Researcher: The target is a bacterial UPF0175 family protein, or possibly one domain of it: MPLKKIELSFPSEVLEMLATTYQDNADVIKEAAVLELYREGKISSGKAAEMLGMDRFEFIKYAGKKGIPFIRITPEELEEEVRLLEKI

The starting design is an antibody Fv: VH: EVKLEESGGGLVQPGGSMKLSCAASGFTFSNSRMDWVRQSPEKGLEWVAEIYPKKLLSATNYAESVKGRFTISRDDSRSVVYLQMNNLKPEDTGIYYCTGDGQSYWGQGTTLTVSS VL: DIVLTQSPASLAVSLGQRATISCRASESVILDGISLMNWFQQKAGQPPKFLIYAASNLLSGVPARFSGSGSGTDFSLIIHPVEEDDTAVYFCQQEKSITDTFGGGTKLEIK

Structure prediction before any mutation:
């Protein structure tokens, strides 16, 4: 799978809320993108697992514990979920 | 050969604290989900906590019965997973197993006794 | 929590015959079309050993005489033919919910 990189800019306080290092912030953003593609049905659980370097059944369990067993989350609901995660 | 070795169990009074350790070898620890599972005659097998690899931000989940009292953590440089247990109760008594790679690997367990 | 009810509590089976152990979940354990039900074997004085994941998939090194079936809420572990080494307690486990839960166990004896 060919890899491409992008640069993103965030306010520093947002990055501090996400994680403690730049690599951790990249991992958070990558995971969020993969989980959203999976939730939307644009990629299979097998492809999502591959993108995150996980066993497929392990990914299904992980996604379920993150609340991805239901597929109909709106962008507004996703933003609310991210905001709630930022409180912890 | 995969090896999981728990330590840190013993006798403790109710309300006390204890920290368990699990040293792992023989598999790629840094890519493994690690769990603690306990067993007692009264409750049988009970899953306690899990911690995911660092690339998943070492995400944790806890059984409701231990949430707020127990903390799972990992040290990838030493291949060790820990369980910090606070405010211990008699119902926490049991054998505590460390598991690796989605419970494919189990240690021999360390016994915790919480008794007044 | 999802409650898992195993039956029978104990079972005595003649060498070479079939053992069937049942596990019923209080609610469906399906995620993404997969039943997240596992089976473990525990021999006296040993930790549990993982046998079957996702209802019917054997882990590497598990003999083909073990098999799993079922979906949703009703699951079975089948051992055929039963050998003396199969004396153990068998547990089911679900991984659908945040709190993983185990069944109460079924003791298998070879008579």

How does it sit?

Modeller: Every structure and binding outcome here is computed, not measured. Numbering runs sequentially along each chain, without an antibody scheme. The Fv lies mainly against the target helix carrying Phe57, Ile60, Lys61, Tyr62 and Lys65. Heavy-chain CDR-H2 covers target Met54 and Tyr62, the light chain covers Phe57 and Ile60, and acidic residues from both chains meet the lysines.

Researcher: Heavy-chain Glu50 forms salt bridges with target Lys61 and Lys65. Is p.Glu50Tyr neutral for binding?

Modeller: No, it is predicted to be detrimental, and no reliable pose emerges. Tyrosine is bulkier and uncharged, so it probably cannot stand in for the acid between two lysines.

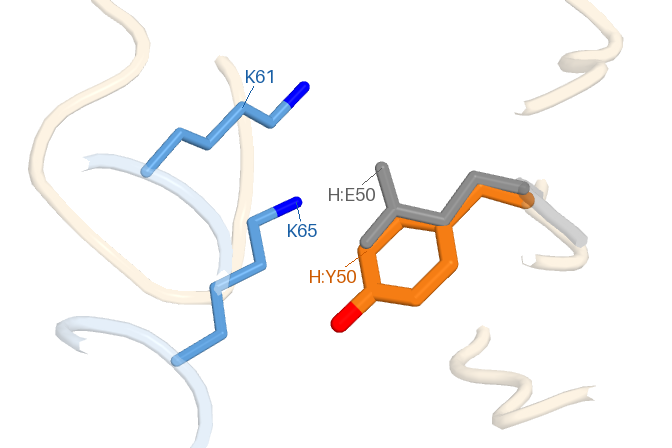
Heavy-chain p.Glu50Tyr laid onto the earlier pose by target Lys61 and Lys65, with the old side chain gray, the new orange and target residues blue. Dashes in these pictures mark polar contacts in a single prediction; the discussion ignores those that don't recur across predictions.

Researcher: Heavy-chain Leu56 packs against target Met54 and Tyr62. What does p.Leu56Ser do to affinity?

Modeller: It sharply reduces predicted affinity and leaves the placement uncertain. A small polar serine likely leaves that hydrophobic patch uncovered.

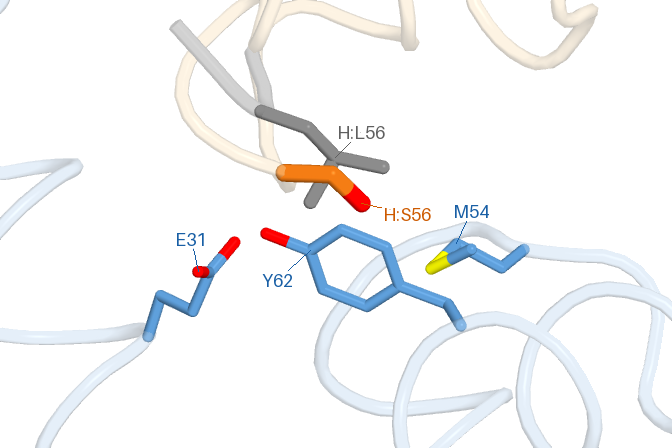
Heavy-chain p.Leu56Ser with target Glu31, Met54 and Tyr62.

Researcher: Next door, heavy-chain Leu57 rests on target Asp24 and Val28. Is the p.Leu57Pro candidate a better binder than the reference, our best design so far?

Modeller: No, it is predicted to be poorer, with no settled pose. Proline has less reach and may distort the loop.

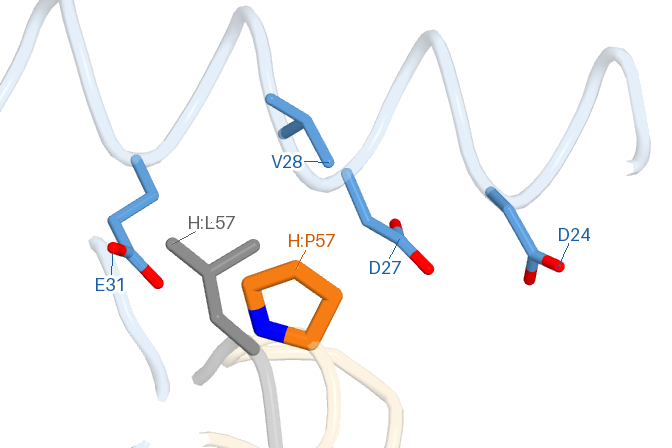
Heavy-chain p.Leu57Pro with target Asp24, Asp27, Val28 and Glu31.

Researcher: Heavy-chain Lys55 hydrogen-bonds to the backbone of target Gly53. Is p.Lys55Gln a neutral change?

Modeller: No, modelled binding weakens and the pose is unclear. Glutamine can donate a hydrogen bond too, so lysine's length or charge may matter.

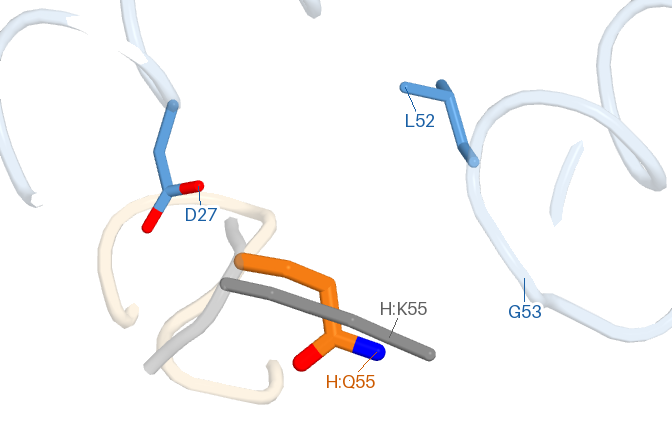
Heavy-chain p.Lys55Gln with target Asp27, Leu52 and Gly53.

Researcher: Light-chain Glu95 forms a salt bridge with target Lys61. What does p.Glu95Ser there do alongside heavy-chain p.Glu50Ala and p.Leu56Asn, at the lysines and the Met54 patch?

Modeller: Predicted affinity falls steeply, with no dependable pose. Two acids and a hydrophobic contact go at once, so no single change can be blamed.

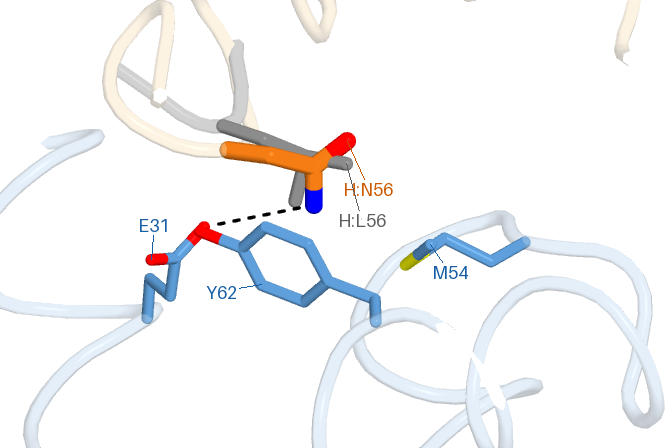
Heavy-chain p.Leu56Asn with target Glu31, Met54 and Tyr62.

Researcher: Light-chain Asp32 hydrogen-bonds to target Tyr38 and Ser45, while light-chain Ile98 holds target Lys65 through backbone and packing. Does p.Asp32Asn with p.Ile98Leu make a better binder?

Modeller: No, a poorer one by prediction, and its position is unresolved. Both changes look conservative, but either the lost charge or the altered branching could matter.

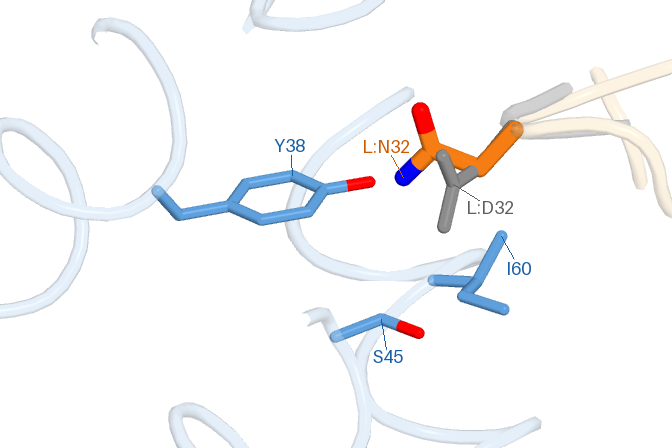
Light-chain p.Asp32Asn laid onto the earlier pose by target Tyr38, Ser45 and Ile60.

Researcher: Heavy-chain Tyr52 lies against target Tyr62, and heavy-chain Gly102 grazes target Glu58. Are p.Tyr52Glu and p.Gly102Phe neutral when combined with p.Lys55Gln in that chain?

Modeller: No, the set is predicted to be detrimental, without a trustworthy pose. The glutamine is already unfavorable alone, so the other two cannot be judged.

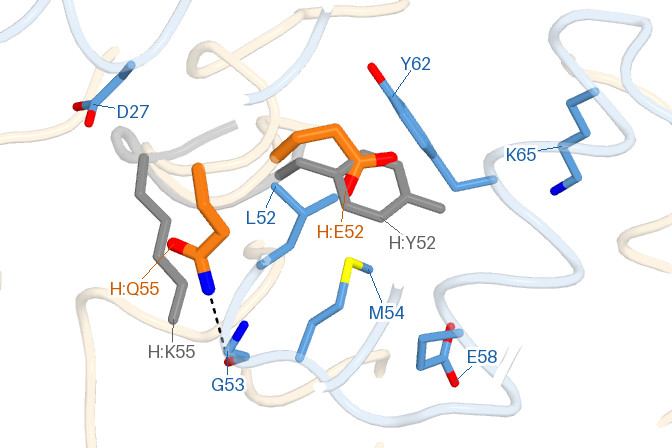
Heavy-chain p.Lys55Gln and p.Tyr52Glu with target residues including Gly53, Glu58, Tyr62 and Lys65.

Researcher: At that same contact with target Tyr62, what does heavy-chain p.Tyr52Leu do alone?

Modeller: It greatly reduces computed affinity, and no clear pose remains. Hydrophobicity alone seems insufficient, though the contacts don't explain why this fares worse than the glutamate combination.

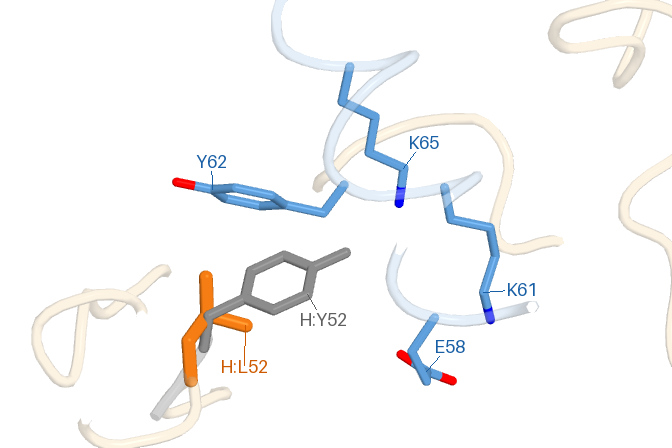
Heavy-chain p.Tyr52Leu with target Glu58, Lys61, Tyr62 and Lys65.

Researcher: Back to light-chain Glu95 and its salt bridge with target Lys61. Is the p.Glu95Val candidate better than the reference?

Modeller: Yes, it is predicted to bind better and becomes the reference. Valine packs against target Phe57 and Lys61. Heavy-chain Tyr52 gains a hydrogen bond to that lysine, although light-chain Asp100 loses its bridge to it. Covering the ring and the lysine's hydrocarbon stem is probably worth more here than another acid.

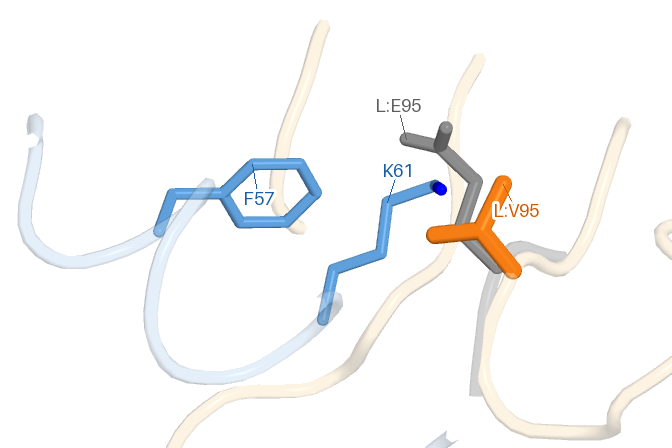
Light-chain p.Glu95Val by target Phe57 and Lys61, with the old binder laid onto the new pose.

Researcher: Heavy-chain Glu50 still bridges target Lys61 and Lys65. Is p.Glu50Tyr neutral in this background?

Modeller: No, the predicted loss is large, and the pose is again uncertain. With fewer acids around the lysines, this one may matter more.

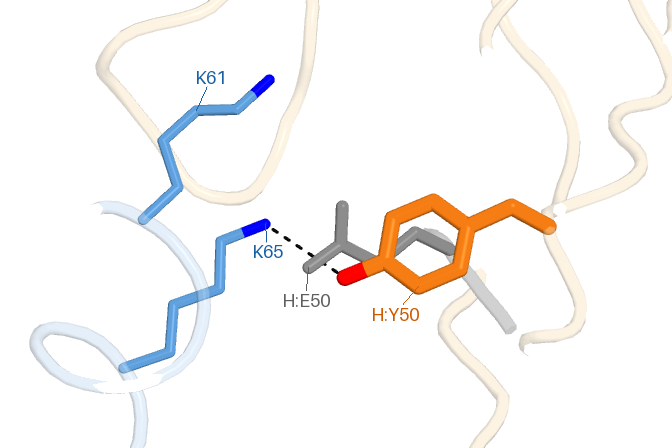
Heavy-chain p.Glu50Tyr with target Lys61 and Lys65.

Researcher: Light-chain Ser35 only brushes target Phe57, while light-chain Leu36 contacts Phe57 and Ile60. What do p.Ser35Arg and p.Leu36Val do to affinity?

Modeller: Together they cut predicted affinity heavily and give no convincing pose. Valine may fall short of the hydrophobic patch, or arginine may crowd the loop.

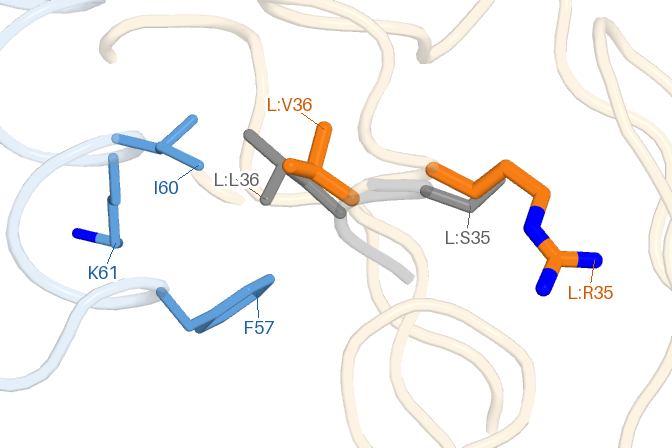
Light-chain p.Leu36Val and p.Ser35Arg with target Phe57, Ile60 and Lys61.

Researcher: Light-chain Ile34 sits against target Arg56, Phe57 and Ile60, and the backbone of light-chain Ile98 bonds to target Lys65. Does p.Ile34Asp with p.Ile98Trp beat the reference?

Modeller: No, it is expected to bind far more poorly, and cannot be placed reliably. A charge against Phe57 and Ile60 is plausibly costly, though tryptophan may contribute.

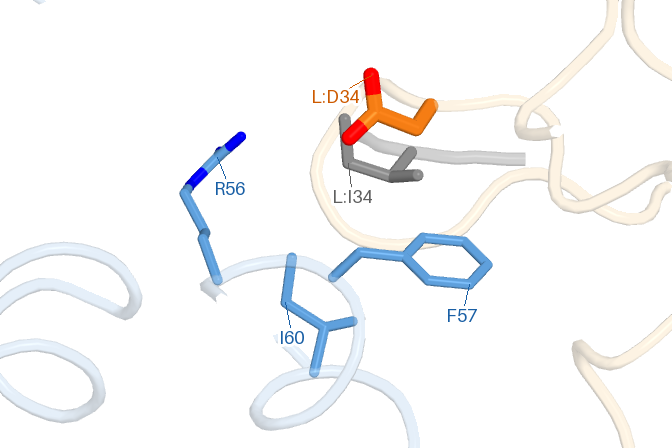
Light-chain p.Ile34Asp with target Arg56, Phe57 and Ile60.

Researcher: Heavy-chain Asn31 has no steady contact, heavy-chain Arg33 bridges target Glu58, and light-chain Val95 covers target Phe57 and Lys61. Is heavy-chain p.Asn31Ser and p.Arg33Glu plus light-chain p.Val95Glu neutral?

Modeller: No, it is strongly detrimental in the predictions, with no firm pose. It undoes the valine gain and sets an acid facing target Glu58, and both could hurt.

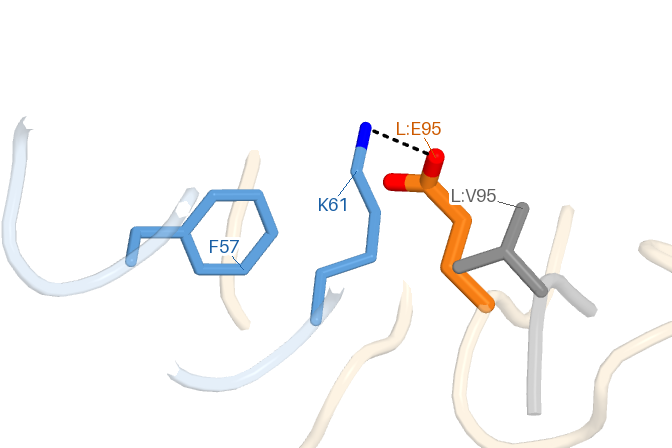
Light-chain p.Val95Glu with target Phe57 and Lys61.

Researcher: What does heavy-chain p.Glu50Gly do, at the position bridging both target lysines?

Modeller: Modelled affinity drops sharply and the pose is undetermined. Since tiny and bulky replacements both lose, the missing charge is the likely common cause.

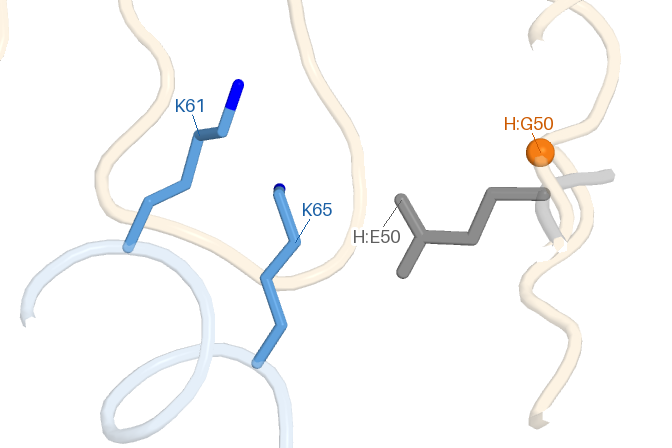
Heavy-chain p.Glu50Gly with target Lys61 and Lys65.

Researcher: Light-chain Ile98 has that backbone bond to target Lys65. Is p.Ile98Trp alone better than the reference?

Modeller: No, it is predicted to be poorer. Tryptophan keeps the bond and packs against Lys65, and light-chain Asp100 regains target Lys61, but light-chain Ile34 loses target Phe57. That lost packing may outweigh the gains. The drop is smaller than with light-chain p.Ile34Asp included, suggesting the aspartate does its own harm.

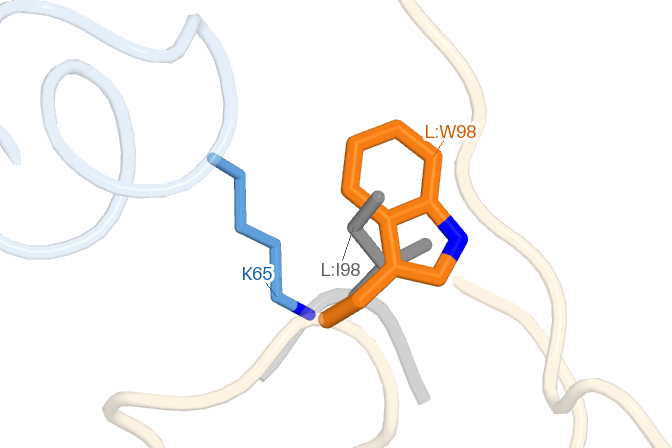
Light-chain p.Ile98Trp with target Lys65.

Researcher: Light-chain Leu31 touches target Ile60, and light-chain Asp100 bridges target Lys65. Are p.Leu31Gln and p.Asp100Glu together neutral?

Modeller: No, they are predicted to be beneficial, and both carry forward into the reference. Glutamine contacts target Ile60 and Gly64, while glutamate bridges both Lys61 and Lys65, though light-chain Asp32 loses its bonds to target Arg56. Longer reach may help at either position, and the credit cannot be divided.

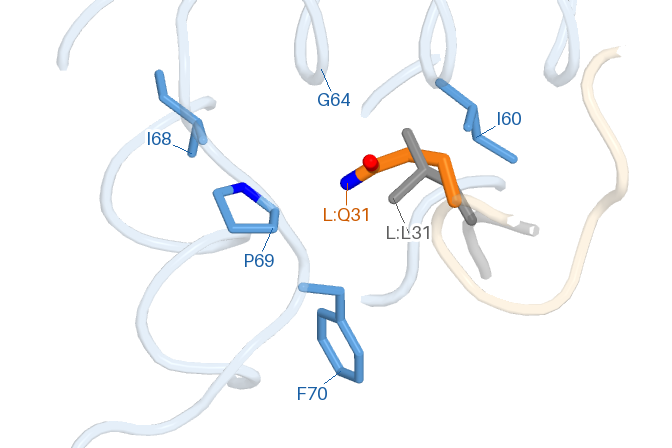
Light-chain p.Leu31Gln with target Ile60, Gly64, Ile68, Pro69 and Phe70.

Researcher: Heavy-chain Gly102 now has no steady contact, light-chain Ile34 touches target Arg56 and Ile60, and light-chain framework Tyr53 lies on target Phe57. What does heavy-chain p.Gly102Ala with light-chain p.Ile34Met and p.Tyr53Arg do?

Modeller: It raises predicted affinity, and all three join the reference. Methionine spans target Arg56, Phe57 and Ile60. The new arginine keeps contact with Phe57 and adds a salt bridge to target Asp55, while alanine just skims target Glu58. Fuller packing and the added charge pair are plausible reasons, but neither is isolated.

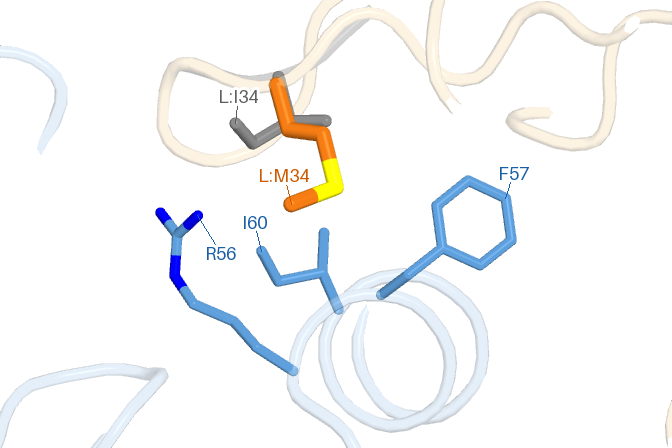
Light-chain p.Ile34Met with target Arg56, Phe57 and Ile60.

Researcher: Light-chain Ile98 holds target Lys65, and light-chain Glu100 bridges both lysines. Is p.Ile98Tyr with p.Glu100Trp a better binder?

Modeller: No, it is predicted to be much poorer, with no credible pose. Two large rings probably crowd the lysines while removing an acid that pairs with them.

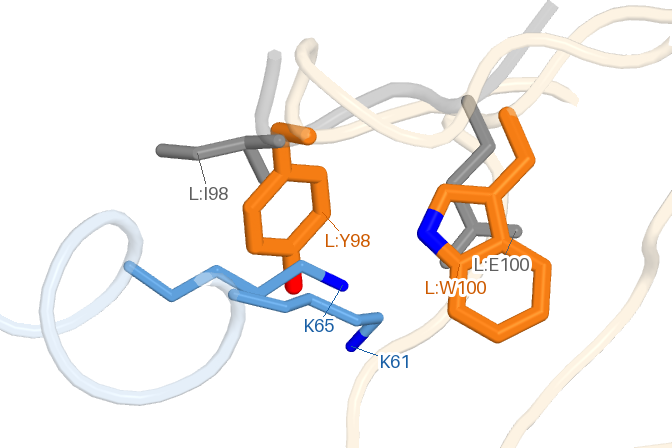
Light-chain p.Glu100Trp and p.Ile98Tyr with target Lys61 and Lys65.

Researcher: Which design comes out best overall?

Modeller: The one with heavy-chain p.Gly102Ala and light-chain p.Leu31Gln, p.Ile34Met, p.Tyr53Arg, p.Glu95Val and p.Asp100Glu. It has a confidently modelled interface and is predicted to bind far better than the start.

Its sequence is: VH: EVKLEESGGGLVQPGGSMKLSCAASGFTFSNSRMDWVRQSPEKGLEWVAEIYPKKLLSATNYAESVKGRFTISRDDSRSVVYLQMNNLKPEDTGIYYCTGDAQSYWGQGTTLTVSS VL: DIVLTQSPASLAVSLGQRATISCRASESVIQDGMSLMNWFQQKAGQPPKFLIRAASNLLSGVPARFSGSGSGTDFSLIIHPVEEDDTAVYFCQQVKSITETFGGGTKLEIK

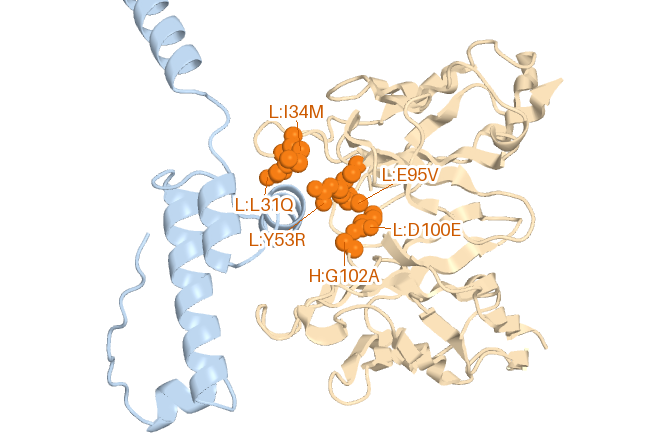
The whole final complex, with the target pale blue, the binder pale orange and side chains that differ from the start as orange spheres.

Researcher: What does this target want from a binder?

Modeller: The predictions favor acids that reach target Lys61 and Lys65, from heavy-chain Glu50 and probably light-chain Glu100. Around target Phe57 and Ile60 they favor nonpolar packing, from light-chain Val95 and, less certainly, Met34 and Leu36. Target Met54, Tyr62 and Val28 suit heavy-chain Leu56, Tyr52 and Leu57, with heavy-chain Lys55 reaching the target Gly53 backbone. Heavy-chain Arg33 and light-chain Arg53 pair with target Glu58 and Asp55, and light-chain Asp32 with target Arg56 and Ser45, though none is changed alone.

They disfavor removing the heavy-chain Glu50 charge, shrinking the CDR-H2 contact residues, putting acids against target Phe57, and adding bulky rings beside target Lys65.